# Reading a nanobody interface on a Cedecea RNase A-like protein

The surface covered by this nanobody combines a patch of β-strands with the loops around it, mixing charged, polar and hydrophobic side chains. It belongs to an RNase A-like domain-containing protein from Cedecea. The structures are computed, and every effect on binding is a model's assessment of the predicted interface, not a measurement.

Target sequence: MFNKTRYCRVVKSLSFTSGLAISLFISSAGAWAANTGLACTLPAGNFTAANWVSAQKTAATNNSHLVECHIGKDTSWLQQRTVQKQGNCTKQATASSWSDASAMWQSVGADIKTFCEKTDVPSGETRYVIKTDMKGSGAKVGEVYSKTKGSADIDDTQGAVTVLERYGSNNQWYILTGYPVLK

Starting nanobody: QVQLVETGGGLVQAGGSLRLSCAASGNTSGISTMGWYRQAPGKQRELVAAIRIGGGTNYADSVQGRFTISRDNAKNAVYLQMNSLTPEDTAVYFCNAVDQSEESEDDFEEYWGQGTQVTVSS

Modelled complex:
């Protein structure tokens, strides 16, 4: 049996679907429940991005590395990640980080809310990728380091990737990872 | 590359138990999730259970409370304890492993074993 990754990529506004074929099936007469779980649960009381991001940290036993690997990491840390594993953060050819929880939420929060309203993710899809085309005003939201180009700031006119992973027995999802990218 | 070898399938009477084992070999350093899928004749392959390197699990509704997945990270092995088996559990069971790409965190490679038959007689 050959190894094949099956995943669905969502690109908000104007981008094309990835190279995986997405089947156009008409859902059954019954609607599926909307997505839920840690990614889709806002903290009680007044919402803050920091509280929501902190809640994603409690999913560390579910492979979540958003907080540890992609929030508030400085240039030196990002450079080290391109050379070797950093804690639970696997080595990557290109490493990036959001400046803080607020920068992440301002950049991708609407796309996460849109994901949480979806009812059409098939039960066999254990991961879901959101690719965000940010439409901000040029404010810095993060940083990237790559071995070939060094460091650069990322602003909110560029891109982001958010990877959700299913957990539990229903449509529960958590943020596996999420990071800004250059365009 | 990663190779997966399943053992422990066979014939069992309804109400019985089986324990499946799967060992991963090769370049296993990037494996983040291991699990079991099953495919009955004429049906699509479906998730049975998955376990993450940090210990978090998820189960299909049809096996919740009857099946238990466990993992030995040092051996890169995953186990499925199947209790209270019914004829509806009859299927080929496939081990699965997910390896995250070093090029991008949104790219995953999945590896599959050859499968082991589980037959539950009434």
């Amino acid at each position: 049996m050959f190894n094949k990754t099956r995943y669905c990529r969502v690109v908000k506004s104007l981008s094309f679907t990835s190279g995986l074929a997405i089947s156009l099936f008409i859902s059954s007469a019954g609607a599926w429940a909307a997505n839920t779980g840690l990614a889709c649960t806002l903290p009680a009381g007044n919402f803050t991005a920091a509280n929501w991001v902190s809640a994603q940290k409690t999913a560390a036993t579910n492979n979540s590395h958003l907080v540890e690997c992609h929030i508030g990491k400085d240039t030196s840390w990002l450079q080290q990640r391109t050379v070797q594993k950093q804690g639970n953060c696997t080595k990557q050819a290109t490493a990036s980080s959001w400046s803080d929880a607020s920068a992440m939420w301002q950049s991708v929060g609407a796309d996460i809310k849109t994901f949480c309203e979806k009812t059409d993710v098939p039960s066999g899809e254990t991961r879901y990728v959101i690719k965000t085309d940010m439409k901000g005003s040029g404010a810095k939201v993060g940083e990237v380091y790559s071995k070939t180009k060094g460091s650069a700031d990322i602003d909110d006119t560029q891109g982001a990737v958010t990877v959700l992973e299913r957990y539990g027995s229903n449509n529960q999802w958590y943020i596996l990872t999420g990071y800004p990218v250059l365009k | 590359q990663v190779q997966l070898v399943e053992t422990g399938g066979g014939l069992v009477q309804a109400g019985g138990s089986l324990r499946l084992s799967c060992a991963a070999s090769g370049n296993t350093s990037g494996i983040s999730t291991m699990g079991w899928y099953r495919q009955a004749p004429g049906k699509q392959r479906e998730l049975v259970a998955a376990i993450r390197i940090g210990g978090g699990t998820n189960y299909a509704d049809s096996v919740q409370g009857r099946f238990t997945i466990s993992r030995d990270n040092a051996k890169n092995a995953v186990y499925l304890q199947m209790n209270s088996l019914t004829p509806e559990d009859t299927a080929v069971y496939f081990c699965n492993a997910v390896d995250q790409s070093e090029e991008s965190e949104d790219d995953f490679e999945e590896y599959w074993g050859q499968g082991t038959q589980v037959t539950v007689s009434s």

Numbering runs sequentially along each chain, without an antibody scheme. Of the binder's three recognition loops, CDR1 and CDR2 start near the target's Thr61 to Asn63, while CDR3 lies across the strands. Each trial mutates the baseline, the best design so far, and is compared with it.

## Trial 1

The binder takes Thr33→Pro, Ile53→Phe, Gly56→Leu and Glu110→Ile. Thr33 and the Ile53 backbone hydrogen-bond to target Asn63, Gly56 pairs backbones with target Thr61, and Glu110 forms a salt bridge with target Arg127.

The variant comes out far behind in the prediction, with no reliable placement on the target. Disturbing several polar contacts at once may be responsible, but no mutation can be singled out.

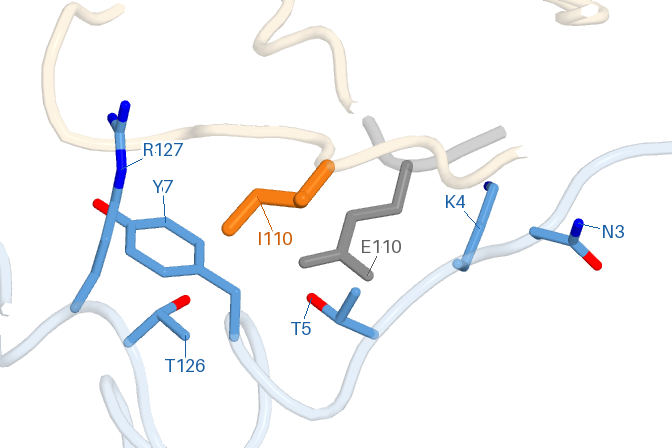
Glu110→Ile near target Thr126 and Arg127, with the old side chain gray, the new one orange and target residues blue. Dashes in these pictures mark polar contacts in a single prediction; some don't hold up in repeat predictions, and the text doesn't count them.

## Trial 2

Thr28→Val and Gln100→Leu replace polar side chains with hydrophobic ones. Thr28 has no lasting target contact, and Gln100 only grazes target His65, Thr90 and Gln92.

The prediction puts this pair far behind and finds no dependable binding mode. Such sparse original contacts do not explain the loss.

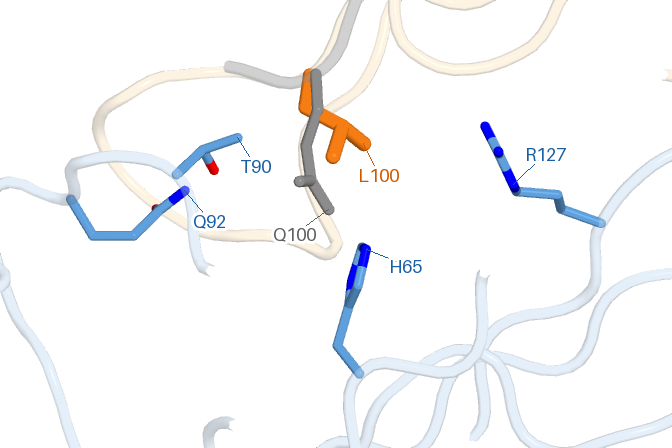
Gln100→Leu beside target His65, Thr90, Gln92 and Arg127.

## Trial 3

CDR2 receives Arg52→His and Ile53→Leu. Arg52 rests on target Asn62, Asn63 and Tyr174, forms a salt bridge with Glu165 and hydrogen-bonds to the Arg166 backbone. The Ile53 backbone bonds to target Asn63.

This design falls far behind in the prediction, and its placement is uncertain. Histidine's ring may fit the site poorly, or leucine may alter the loop.

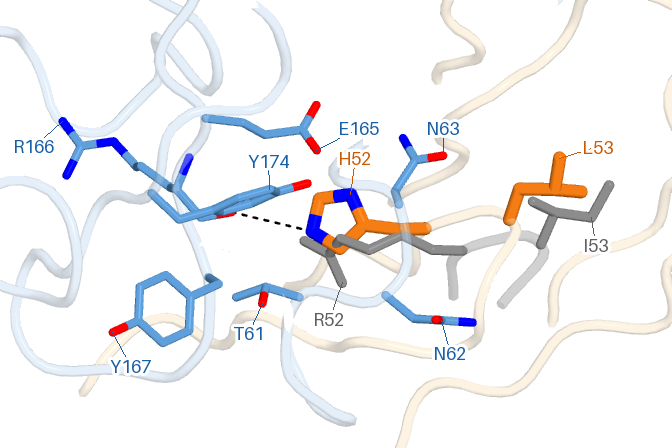
Arg52→His and Ile53→Leu near target Asn62, Asn63, Glu165 and Tyr174.

## Trial 4

Phe108→Leu and Glu110→Leu both fall in CDR3. Phe108 lies against target Arg127, Val163 and Leu176, and Glu110 pairs with the charge of that same arginine.

The predicted result is far behind, again without a trustworthy pose. Arginine's flat, charged end favors aromatic rings and carboxylates, so removing both from beside it is a plausible cause.

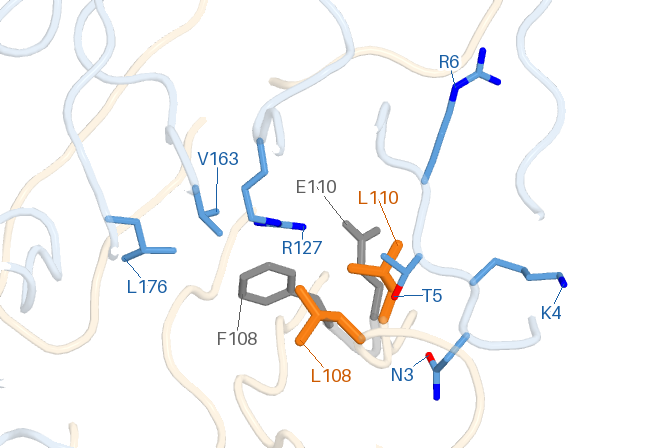
Phe108→Leu and Glu110→Leu, laid onto the earlier pose, near target Arg127, Val163 and Leu176.

## Trial 5

The mutations are Arg52→Val, Gly54→Met and Asn58→Gly. Arg52 holds its salt bridge to target Glu165 and the surrounding contacts. Gly54 brushes target Thr61 and Asn63, while Asn58 leans on target Tyr167 and Gly168.

Together they come out ahead in the prediction, and all three enter the baseline. Val52 packs against target Asn62, Asn63 and Tyr167, Met54 lies on Asn62, and Gly58 keeps only light contact. The salt bridge is thus dispensable in this combination, perhaps because compact nonpolar packing replaces it.

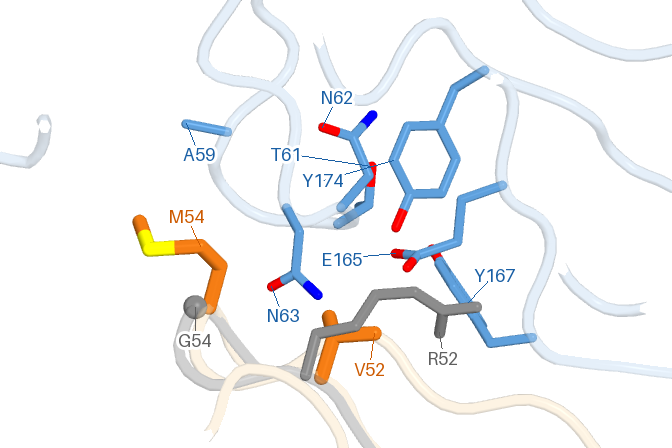
Arg52→Val and Gly54→Met among target Asn62, Asn63, Glu165 and Tyr167.

## Trial 6

Next come Ile53→Asp, Gln100→Asp and Ser104→Gly. In this baseline, Ile53 skims target Asn63, and Gln100 skims target His65, Thr90 and Leu176. Ser104 hydrogen-bonds to target Tyr179.

The combination lands far behind in the prediction, with no convincing pose. It adds negative charge beside an already acidic CDR3, which might matter, but the contacts give no clear explanation.

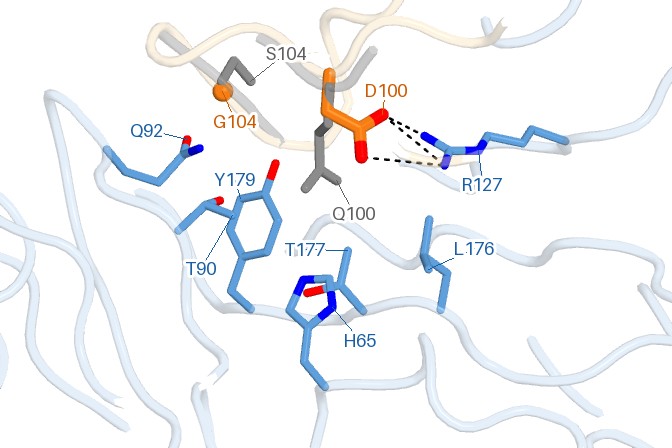
Gln100→Asp and Ser104→Gly near target His65, Gln92, Arg127 and Tyr179.

## Trial 7

Gln100→Asp and Ser104→Gly now accompany Asp99→Lys and Glu110→Tyr. Gln100 and Ser104 start as in trial 6, Asp99 has no persistent target contact, and Glu110 by now only grazes target Arg127.

This set comes out ahead in the prediction and becomes the baseline. Asp100 forms a salt bridge with target Arg127, and the Gly104 backbone bonds to target Gln92. Tyr110 lightly meets target Glu125 to Arg127, while Lys99 makes no stable contact. Elsewhere, binder Ser32 bonds to target Arg127 and framework Tyr37 engages target Gly124, although binder Phe108 leaves target Leu176.

Two mutations are shared with trial 6, so context matters. Reducing the loop's negative charge may help Asp100 settle beside the arginine.

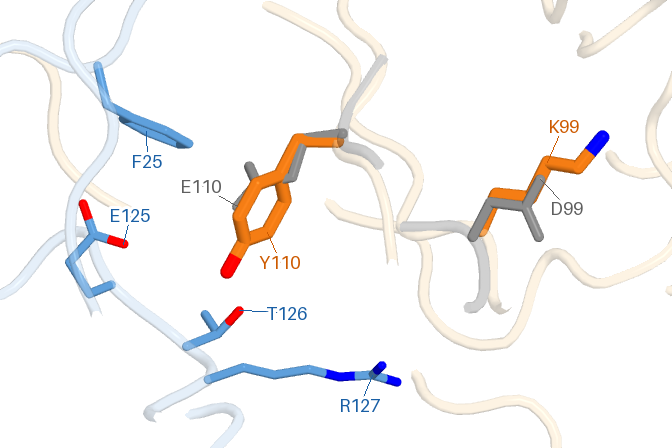
Glu110→Tyr and Asp99→Lys, with the old binder laid onto the new pose, near target Glu125, Thr126 and Arg127.

## Trial 8

Ser32→Ile and Asp100→Asn change two partners of target Arg127, which hydrogen-bonds to the serine and forms a salt bridge with the aspartate.

In the prediction, the pair comes out behind. The Ile32 backbone bonds to target Asn63, and Asn100 only brushes target His65, Thr90 and Gln92. Binder Tyr110 picks up a bond to Arg127, but binder Tyr37 loses target Gly124. Asparagine resembles aspartate without the charge, so the missing salt bridge is a likely contributor.

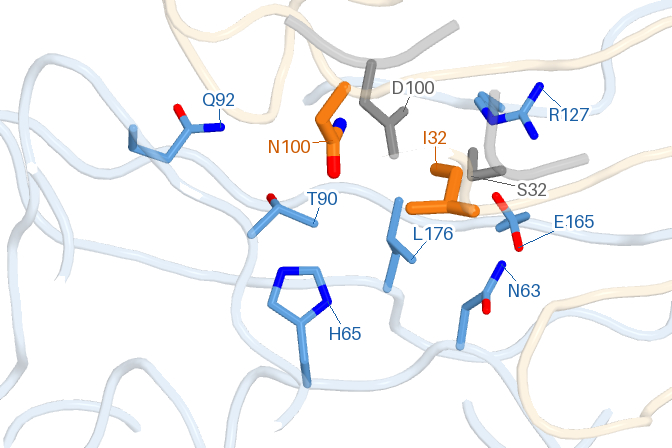
Ser32→Ile and Asp100→Asn around target Asn63, His65, Gln92 and Arg127.

## Trial 9

The binder takes Glu105→Trp and Tyr110→Arg. Glu105 forms a salt bridge with target Arg81, hydrogen-bonds to His65, His70 and Thr177, and packs against Gln92 and Tyr179. Tyr110 lightly touches target Glu125 to Arg127.

The prediction places the variant far behind. The binder shifts, moving Trp105 onto target Lys131, Gly159, Val161 and Val181, while Arg110 bonds to target Thr126. Binder Glu102 takes over the target histidines, as though this polar pocket calls for a carboxylate, which tryptophan cannot supply.

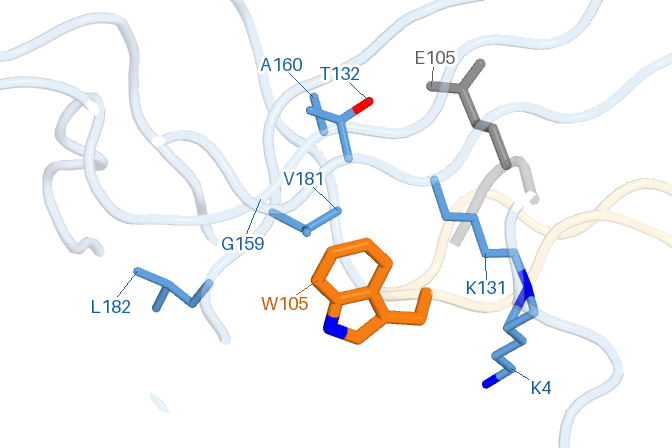
Glu105→Trp, with the old binder laid onto the new pose, near target Lys131, Gly159 and Val181.

## Trial 10

Gly55→Phe and Gly56→Arg join Asp100→Leu and Tyr110→Phe. Gly55 grazes target Thr61, and Gly56 pairs with its backbone. Asp100 holds the salt bridge to target Arg127, which Tyr110 touches lightly.

No reliable pose emerges, and the design is far behind in the prediction. Glycine allows turns that other residues strain to make, so CDR2 may be distorted. Losing the aspartate's charge could also contribute.

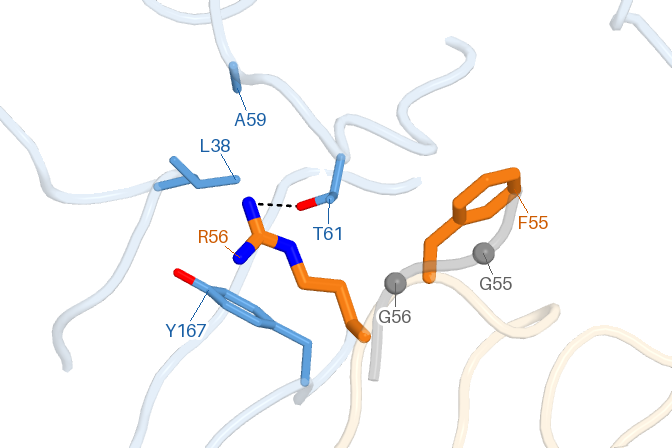
Gly56→Arg and Gly55→Phe near target Ala59, Thr61 and Tyr167.

## Trial 11

Gly56→His alters the residue paired with the backbone of target Thr61. Glu105→Gln neutralizes the side chain held by target Arg81, His65, His70 and Thr177.

The two come out far behind in the prediction. In a shifted pose, His56 rests on target Thr61 and Asn62 without the backbone bond. Gln105 keeps contact with target Tyr179 but leaves the pocket for Thr94 and Ser96. Since glutamine has nearly glutamate's shape, charge probably matters here, though the CDR2 mutation may share the cost.

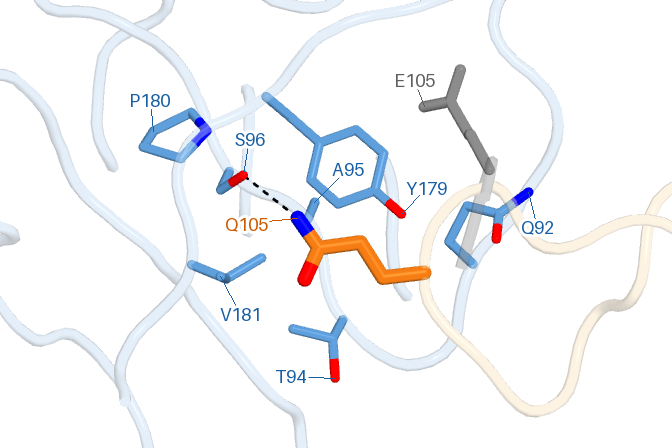
Glu105→Gln, with the old binder laid onto the new pose, near target Thr94, Ser96 and Tyr179.

## Trial 12

This trial combines Tyr59→Arg, Asp100→Gly and Glu105→Pro. Tyr59 pairs backbones with target Ser169, while Asp100 and Glu105 form salt bridges with target Arg127 and Arg81, respectively.

Far behind in the prediction, the variant has no well-defined placement. Removing both charges is a likely reason, and proline also restricts the loop and cannot donate a backbone hydrogen bond.

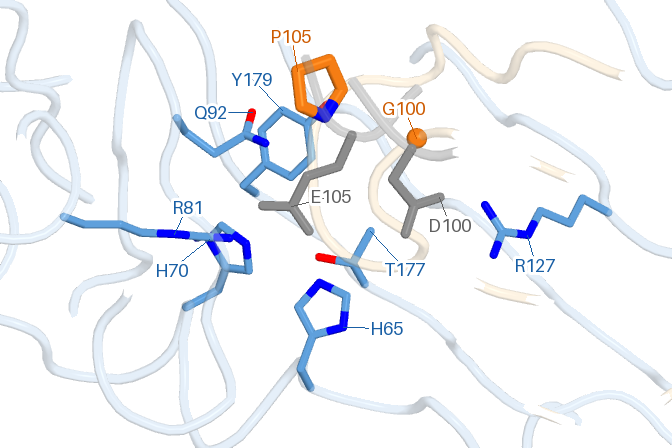
Glu105→Pro and Asp100→Gly, laid onto the earlier pose, near target His65, His70, Arg81 and Arg127.

## Trial 13

Gly56→Asp and Gly104→Tyr add side chains where the binder uses only its backbone, bonding to target Thr61 and Gln92, respectively.

The prediction leaves this design behind. Tyr104 preserves the Gln92 bond, and Asp56 touches target Ala60 and bonds to the Thr61 and Asn62 backbones. However, binder Thr33 loses target Asn63, and binder Ala50 and Val52 lose target Tyr167. A side chain at 56 may nudge CDR2 out of position.

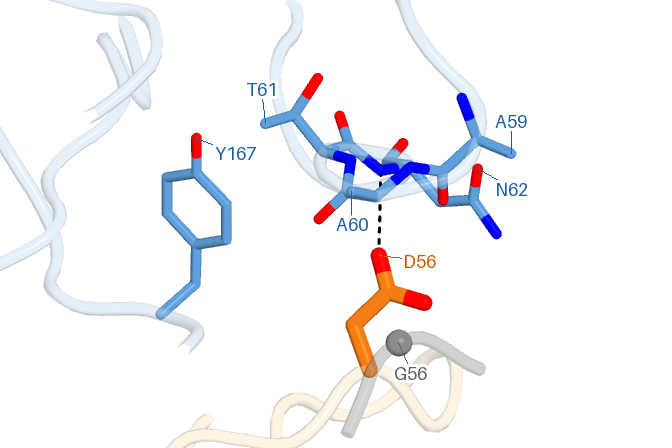
Gly56→Asp beside target Ala60, Thr61, Asn62 and Tyr167.

## Trial 14

The mutations are Thr33→Leu, Thr57→Ala and Asp106→Phe. Thr33 bonds to target Asn63, and Thr57 skims target Tyr167. Asp106 lies over target Val129 and Val161, with a salt bridge to Lys131 and hydrogen bonding to Tyr179.

They come out far behind in the prediction. Leu33 meets target Thr126, Ala57 still skims Tyr167, and binder Gly56 loses target Thr61. Phe106 packs against target Lys131 and Val161, but that probably fails to repay the lost polar bonds.

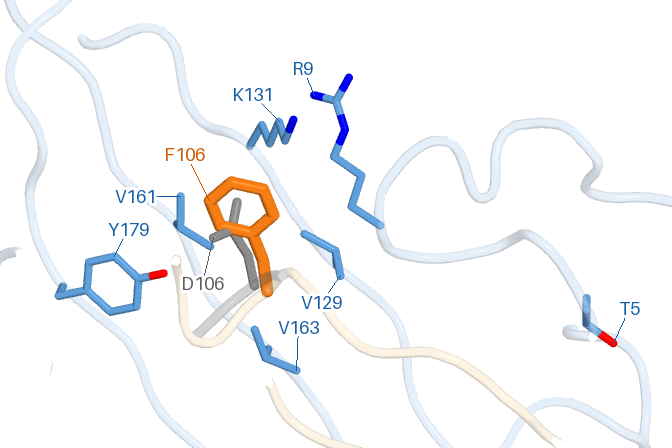
Asp106→Phe near target Val129, Lys131, Val161 and Tyr179.

## Trial 15

Here Gly58→Ile is paired with Tyr111→Phe. Gly58 now shares a backbone hydrogen bond with target Tyr167, whereas Tyr111 makes no regular target contact.

The variant ends up behind in the prediction. Phe111 remains disengaged, and Ile58 trades the backbone bond for packing on Tyr167. The pose shifts, separating binder Ala50 and Val52 from that tyrosine and binder Thr33 from target Asn63. A branched side chain may prevent the close approach that glycine allows.

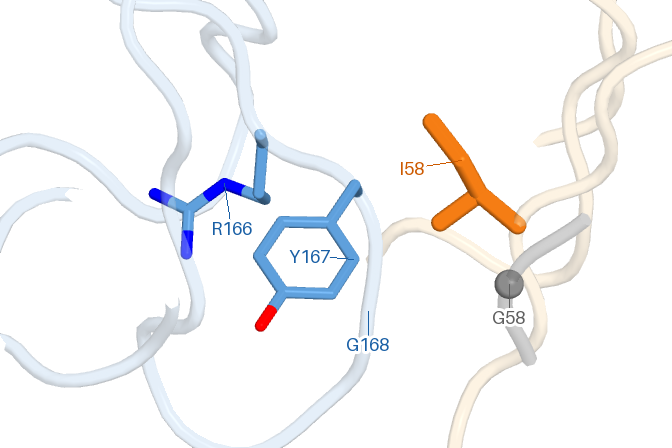
Gly58→Ile beside target Arg166, Tyr167 and Gly168.

## Trial 16

Ser101→Tyr and Asp106→Tyr put aromatic rings into CDR3. The Ser101 backbone bonds to target Gln92, and Asp106 links target Lys131 and Tyr179.

This pair comes out behind in the prediction. The binder shifts, leaving Tyr101 without a stable contact and pulling its Tyr37 off target Gly124. Tyr106 covers target Val129, Val161 and Val163 and bonds to Arg127 and Lys131. As with phenylalanine, a ring seems a poor exchange for the salt bridge.

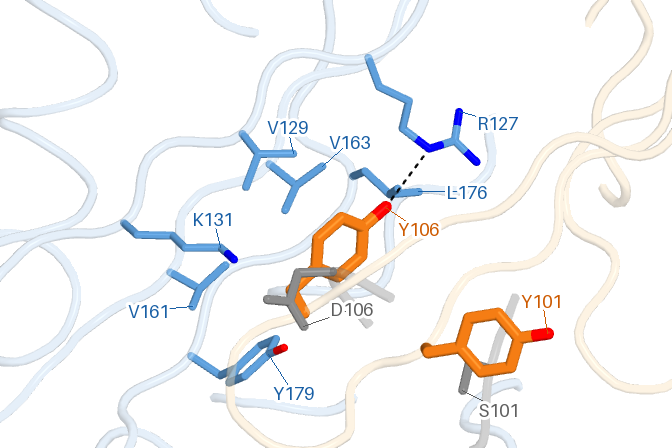
Asp106→Tyr and Ser101→Tyr near target Arg127, Val129, Lys131 and Val161.

## Trial 17

Thr33→Ile is combined with Ile53→Asp. Thr33 hydrogen-bonds to target Asn63, which Ile53 only brushes.

The design comes out ahead in the prediction, and both mutations are kept. Ile33 packs against target Glu165, and Asp53 remains in light contact with Asn63. Binder Met54 gains packing and a backbone bond to that asparagine, suggesting that CDR2 seats more closely. Isoleucine retains threonine's branching near the backbone, unlike the proline and leucine tried earlier, which may help. Neither mutation can be credited alone.

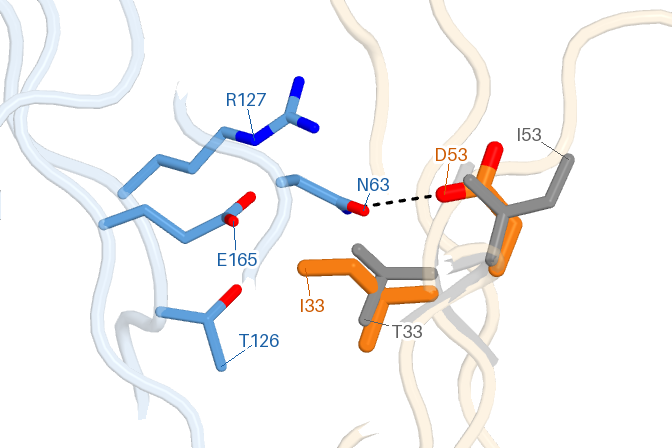
Thr33→Ile and Ile53→Asp near target Asn63, Arg127 and Glu165.

## The resulting design

The best design is that of trial 17, which also carries the mutations of trials 5 and 7. It comes out far ahead of the start in the prediction, with a confidently modelled interface.

Final nanobody: QVQLVETGGGLVQAGGSLRLSCAASGNTSGISIMGWYRQAPGKQRELVAAIVDMGGTGYADSVQGRFTISRDNAKNAVYLQMNSLTPEDTAVYFCNAVKDSEEGEDDFEYYWGQGTQVTVSS

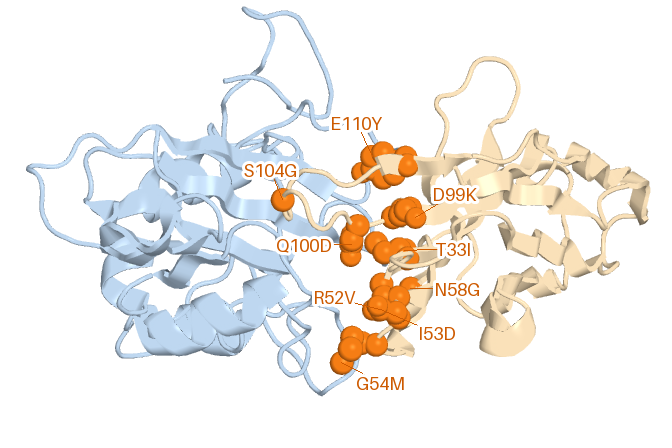
The final complex, with the target pale blue, the binder pale orange and side chains that differ from the start as orange spheres.

## What this target wants from a binder

Because mutations always come in groups, these preferences are inferences. The predictions favor acidic CDR3 side chains placed against specific positive charges: binder Glu105 in the pocket of target Arg81, His65 and His70, Asp106 at target Lys131, and Asp100 at target Arg127. Binder Ser32, Phe108 and Tyr110 also surround Arg127, while framework Tyr37 rests on target Gly124.

Across the rest of the site, they favor nonpolar packing and close backbone contact. Binder Val52 and Met54 cover target Asn62, Asn63 and Tyr167 between them, and binder Ile33 meets target Glu165. Glycine at binder positions 56 and 58 appears to leave room near target Thr61 and Tyr167.

The predictions argue against adding side chains at those glycines and against neutralizing binder positions 100, 105 or 106, even for extra aromatic packing. Acidity alone is not enough: the favored design sheds its acids at 99 and 110 and keeps those with a positive partner on the target.